Substitutions in a minibinder against the phosphatase Stp

The target is the serine/threonine phosphatase Stp from Bacillota.

Target sequence: MKSFGMTDIGRKRKVNQDYLFFSDEPVGCFPNLYIVADGMGGHKAGDKASSYAVNRFVELARKETKELPFLVMERLLNEVNEEVYTLSCKEEQYSGMGTTFVAATVVDGIAYIMNIGDSRLYYFDEKIHQVTMDHSLVEELVRAGELDRAESRNHPQKNIITKAVGVAEDVQPDFFIVDMKENSRILLCSDGLSNMVDDEKLEEILSGEGTEEELAEKCIEEALFYGGLDNIAVVIAQNRNGR

Starting binder sequence: SERREEKKELMRKIDDLMNEFLKNGNVTDEELEKLYKEVLDFLESESSREEFERYYKKFMRVRKKTDDREELKKILERFFKLLKMVVDLVFRRQ

Backbone model:
């Protein structure tokens, strides 16, 4: 695996409440680990939620020796969720804080993916597609047949999420598996990218020549070009036979 | 090929119980426990069994706490999806 992660505060926000982690080197039982989290809550509460969740998850992961990656991911997220939820209930400054959490580890060319919230993981192999399903009001409306998927991107309530880390005692993330082809890529991102840059443009970027760093820079640049309305976080990882 | 046949049979049992639930809107604790034990026996390592057992205990607690019918349906659908993912993962790792 070869990866790069990048975040930008954007043009409108005064605090960056997005947080990320990326490692092509082992993190405990994970041969690699890629995470994006989008924090929510007023006055640095969201920054605390995302940074705490990611850093604590990684800390716990370093101690793991078990071999079912997505069940370990789920258990670690539950532990992190309990800690964030406890903080949000006991400290007024953190009331209502939470974060999205999208994570991946790639084992023998198989990506194991966990998601809660409306941050996303995309898979690219000549074409791009969103692997994760947003935990959002508009996604629920589309699944119920009450909204056309083509209309969801511009829906007035597109930013309303239905699940996050730290908002309830229990967390129920979604899991996905992708068989990654040689040289294919995954893209993890917060909605600061996906709300500004549509899938066709993301596909164009990921199909271009360049390092993961150069492609991540292009993603940030496009999000800023189209308005930079929110914090932006991206992690791009390519499936390579590594040394 | 014995592991392949075991996988196919277990996947079929998961699908059958899921389809019964979708059709009838109900599944018993006994049916869930039976399926859980079959998946548990399919797992190859003690650490995988411990991890799966922890997950199942959480699932049962959340299920019993859930009064809302639509939320309960989502919880059960997620559980059946996860069972299939566990069986598929273990088979791929041989």

All structures and binding effects described here are computed predictions, not measurements.

Problem: The starting binder is the first template, the design a mutant must beat. What happens with histidine in place of Lys58, in its third helix?

Solution: Predicted binding is greatly reduced. Lys58 forms a salt bridge with target Glu74 and hydrogen bonds to target Asn78 and the Val171 backbone. The mutant has no reliable pose, but histidine, shorter and mostly neutral, probably cannot replace these links.

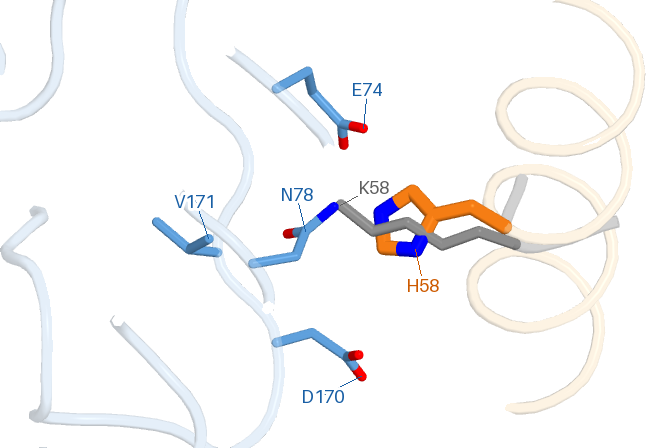
Histidine in place of Lys58, drawn on the template's pose near target Glu74, Asn78 and Val171, with the old side chain gray, the new one orange and target residues blue. The close-ups each come from a single predicted structure, whose polar contacts are dashed; some don't hold up in repeat predictions, and the text doesn't count them.

Problem: What does aspartate in place of the binder's Glu51, also in the third helix, do?

Solution: Predicted binding is essentially unchanged, and the template stays. Glu51 packs against target Leu71, Val72 and Arg75 and pairs with the charge of Arg75. Aspartate keeps the salt bridge and the Leu71 contact, trading the other packing for target Lys66.

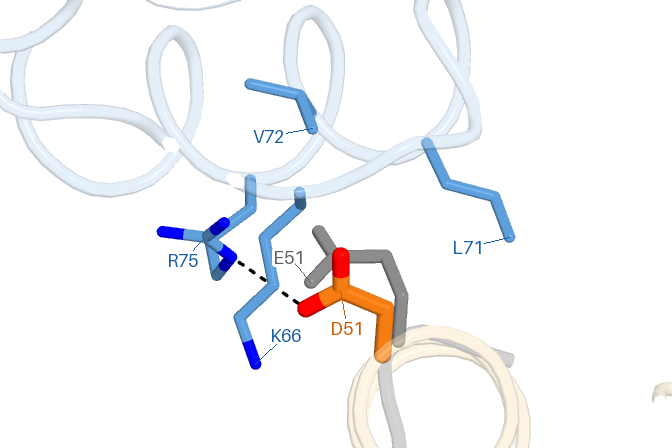
Aspartate in place of Glu51, with target Lys66, Leu71, Val72 and Arg75.

Problem: How does tyrosine in place of the neighboring Glu50 fare?

Solution: It ranks far lower. Binder Glu50 makes a salt bridge with Lys66 in a target loop, which neutral tyrosine cannot do. That loss may be the cause, though the mutant's placement is too uncertain to tell.

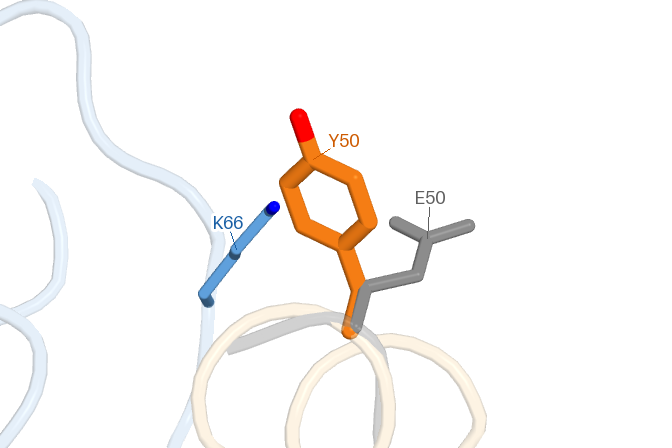
Tyrosine in place of Glu50, drawn on the template's pose beside target Lys66.

Problem: What if the binder has arginine in place of Glu51 and tyrosine in place of Phe52?

Solution: The predicted effect is strongly negative, and no dependable complex emerges. Arginine would put a positive charge where an acid paired with target Arg75, while tyrosine adds a polar hydroxyl to a ring that rests on target Leu71. Either could be responsible.

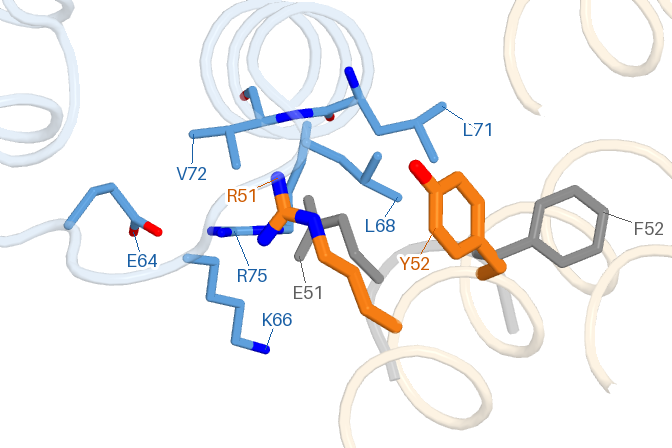
Arginine in place of Glu51 and tyrosine in place of Phe52, drawn on the template's pose near target Leu71, Val72 and Arg75.

Problem: In the binder's fourth helix, what comes of valine in place of Met85?

Solution: Predicted affinity falls. Met85 lies against a target strand at Phe175, Phe176 and Ile177. The mutant's pose is uncertain, but short, branched valine plausibly lacks the reach to cover this hydrophobic surface.

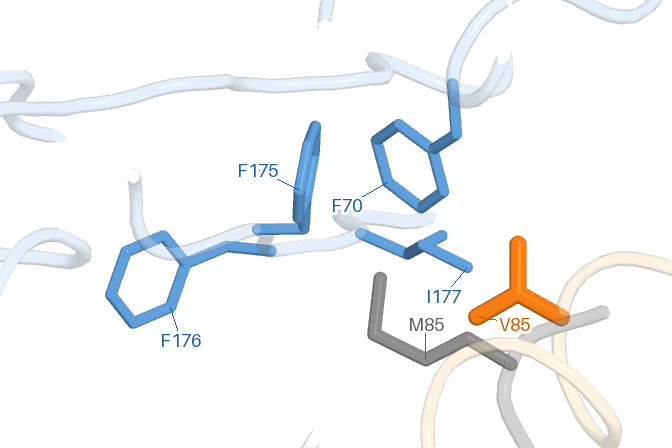
Valine in place of Met85, with target Phe70, Phe175, Phe176 and Ile177.

Problem: Back in the third helix, how does histidine in place of Ser47 compare?

Solution: It ranks about level with the template and is not kept. Binder Ser47 packs against target Lys66, whereas histidine only grazes it, suggesting that this contact contributes little.

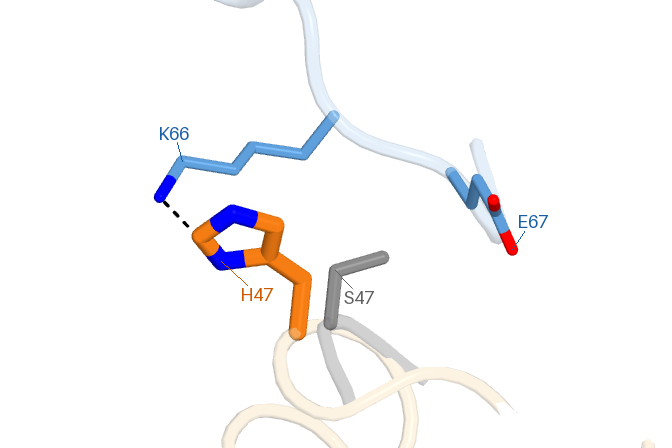
Histidine in place of Ser47, with target Lys66 and Glu67.

Problem: What follows from aspartate in place of Glu51 together with tyrosine in place of Arg78, in the binder's fourth helix?

Solution: Predicted binding is sharply reduced, with no trustworthy pose. In the template, Arg78 hydrogen bonds to target Gln172 and forms a salt bridge with target Asp174. Since Asp51 alone was neutral on this template, suspicion falls on the rigid, uncharged tyrosine or on the combination.

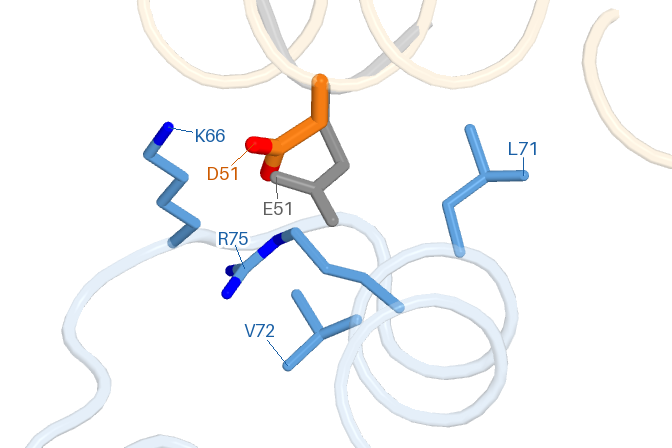
Aspartate in place of Glu51, drawn on the template's pose near target Lys66, Leu71, Val72 and Arg75.

Problem: What about arginine in place of the binder's Lys58?

Solution: Predicted affinity rises, and this mutant becomes the template. Arginine keeps the salt bridge to target Glu74 and the packing on Asn78. It gives up lysine's hydrogen bonds but now leans on target Arg75. Elsewhere, binder Val86 reaches target Leu71, while binder Arg54 stops packing on Arg75. Taken with the histidine result, this suggests that position 58 needs a long, positive side chain.

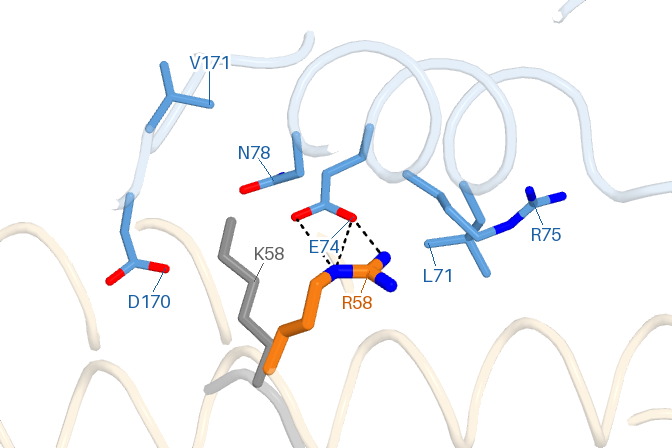
Arginine in place of Lys58, with target Glu74, Arg75 and Asn78.

Problem: On this template, what does glutamine in place of Met85 do?

Solution: The mutant ranks much lower and cannot be placed reliably. Binder Met85 here touches target Phe70 as well as Phe175, Phe176 and Ile177. Glutamine has a similar length but a polar tip, whereas valine was nonpolar but short, so the site seems to need both reach and hydrophobicity.

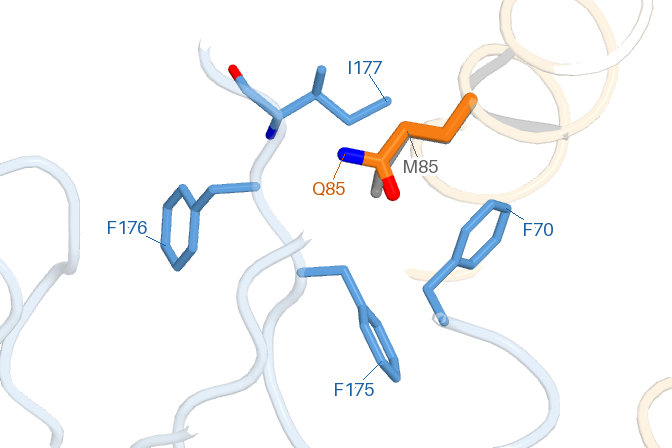
Glutamine in place of Met85, drawn on the template's pose near target Phe70, Phe175, Phe176 and Ile177.

Problem: With Arg58 present in the binder, how does aspartate in place of Glu51 fare?

Solution: This time the predicted effect is negative. Aspartate still pairs with target Arg75 and touches Leu71, but loses the packing on Val72 and Arg75 without picking up Lys66. Binder Arg58 also slips off Arg75, and binder Arg78 loses contacts with target Gln172 and Pro173. A new salt bridge from binder Glu71 to target Lys163 apparently does not compensate. A substitution's effect can depend on its neighbors.

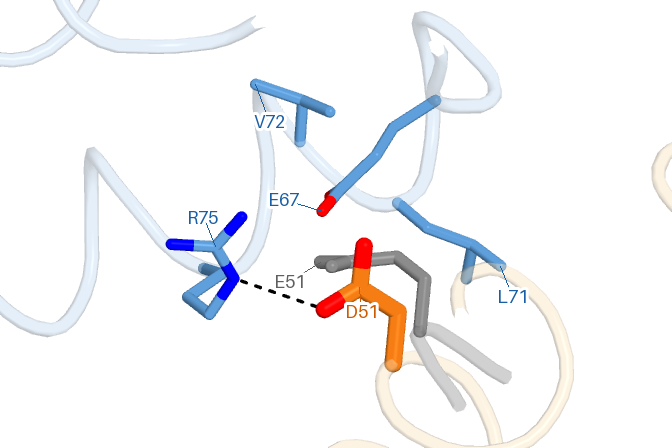
Aspartate in place of Glu51, with target Glu67, Leu71, Val72 and Arg75.

Problem: What happens to the binder with valine in place of Phe52 and tyrosine in place of Leu82?

Solution: Predicted affinity falls steeply, leaving no credible pose. Both original residues touch target Leu71, and Leu82, in the fourth helix, also meets target Phe70 and Phe175. Valine may leave a gap and tyrosine may crowd the patch, but their effects cannot be separated.

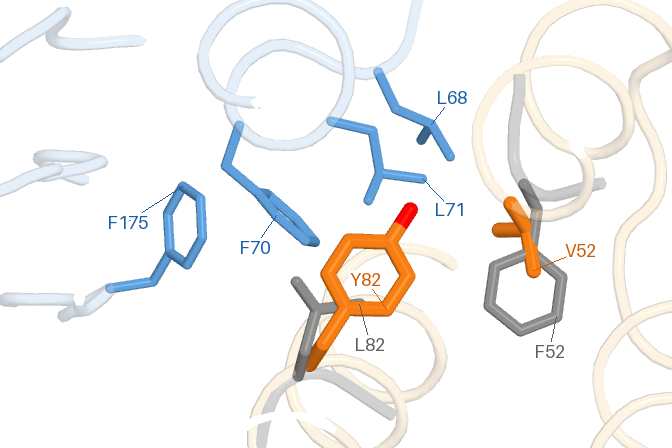
Valine in place of Phe52 and tyrosine in place of Leu82, drawn on the template's pose near target Phe70, Leu71 and Phe175.

Problem: Further along the fourth helix, what does phenylalanine in place of Leu89 bring?

Solution: Predicted binding is greatly improved, making this the new template. The ring keeps leucine's contacts with target Leu68, Phe70 and Tyr112 and adds Pro69, probably filling this hydrophobic patch more fully. Binder Ser45 and Ser48 also gain hydrogen bonds to target Glu67, and binder Glu50 pairs with target Lys66, although Met85 loses touch with target Phe176.

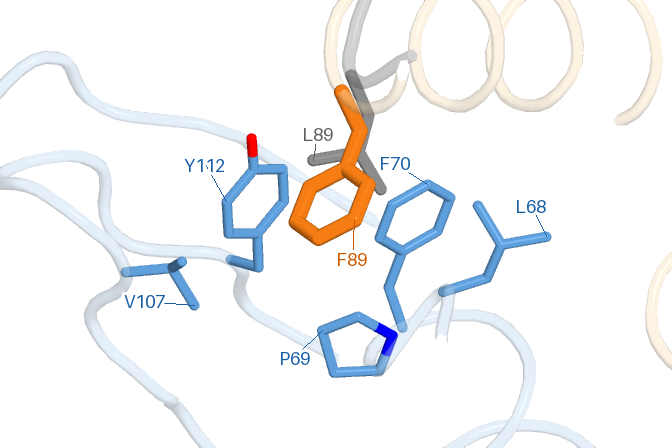
Phenylalanine in place of Leu89, with target Leu68, Pro69, Phe70 and Tyr112.

Problem: How does asparagine in place of the binder's Arg78 compare?

Solution: It ranks lower. In this template Arg78 packs on target Pro173 and hydrogen bonds to its backbone. Asparagine keeps the bond but not the packing. Given the earlier tyrosine mutant, arginine's flexible length or its charge may be what counts.

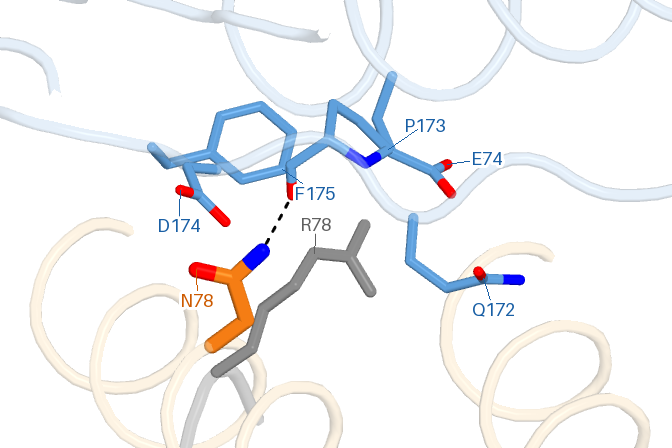
Asparagine in place of Arg78, with target Gln172, Pro173 and Asp174.

Problem: What results from tyrosine in place of Glu71 and tryptophan in place of Arg92, both in the binder's fourth helix?

Solution: Predicted binding is reduced. Tyr71 exchanges a salt bridge with target Lys163 for packing on Gln172. Arg92 touches target Ile110 and pairs with Asp179, but tryptophan finds no lasting partner. Binder Arg61 also loses its salt bridge to target Asp170. The lost charge pairs may explain the decline, though neither substitution is tested alone.

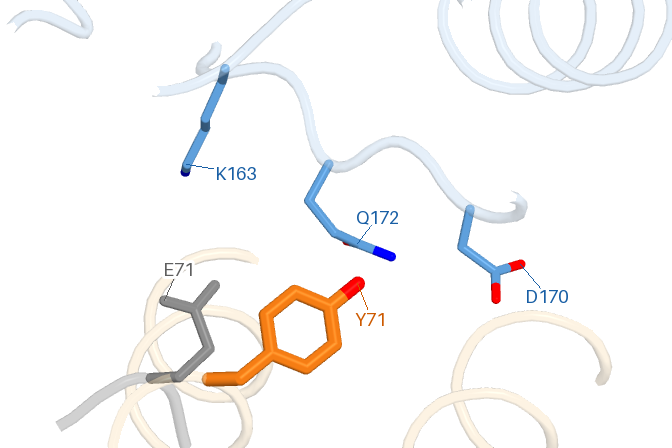
Tyrosine in place of Glu71, with target Lys163, Asp170 and Gln172.

Problem: What is the effect of phenylalanine in place of Tyr55, in the binder's third helix, with histidine in place of Lys74, in its fourth?

Solution: The predicted effect is positive, and both are kept. Phe55 packs on target Leu71 and Glu74 just as tyrosine does. His74 makes no consistent contact, giving up a salt bridge with target Glu140 but also a possible repulsion from target Arg143. Binder Val86 gains target Leu68, while a few other contacts disappear. These changes do not clearly explain the gain, and neither substitution can claim it alone.

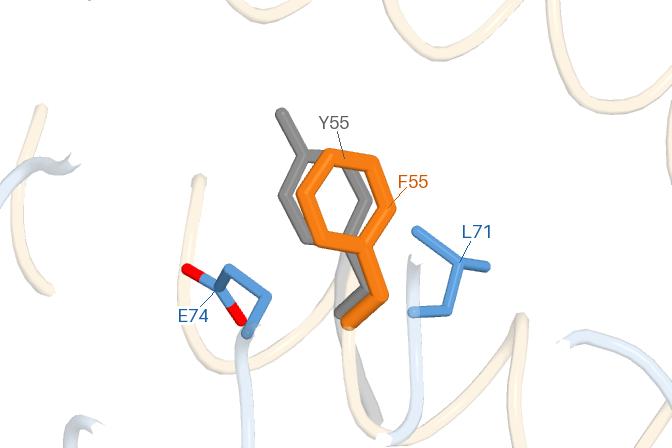
Phenylalanine in place of Tyr55, with target Leu71 and Glu74.

This mutant is the best overall. It carries Phe55, Arg58, His74 and Phe89, ranks far higher than the starting binder, and has a confidently predicted interface.

Final binder sequence: SERREEKKELMRKIDDLMNEFLKNGNVTDEELEKLYKEVLDFLESESSREEFERFYKRFMRVRKKTDDREELKHILERFFKLLKMVVDFVFRRQ

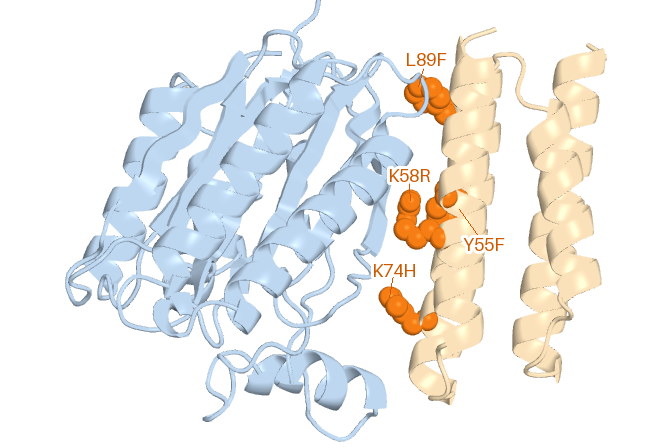
The final complex, with the target pale blue, the binder pale orange and the side chains that differ from the start as orange spheres.

The predictions favor a binder that covers the target's hydrophobic surface around Leu68, Phe70, Leu71, Tyr112, Phe175 and Ile177. On the binder, that means phenylalanine at 89 and the long, nonpolar methionine at 85, supported by Leu82, Val86 and an aromatic ring at 55.

Around that core, they favor long, charged side chains: binder Glu50 for target Lys66, Glu51 for target Arg75, Arg58 for target Glu74, and Arg78 alongside target Gln172 and Pro173. They disfavor a short or polar residue at 85, histidine at 58, tyrosine at 50, asparagine at 78, and aspartate at 51 once Arg58 is present. Binder Phe52, Leu82 and Arg92 were changed only in lower-ranking pairs, so the case for keeping them is more tentative.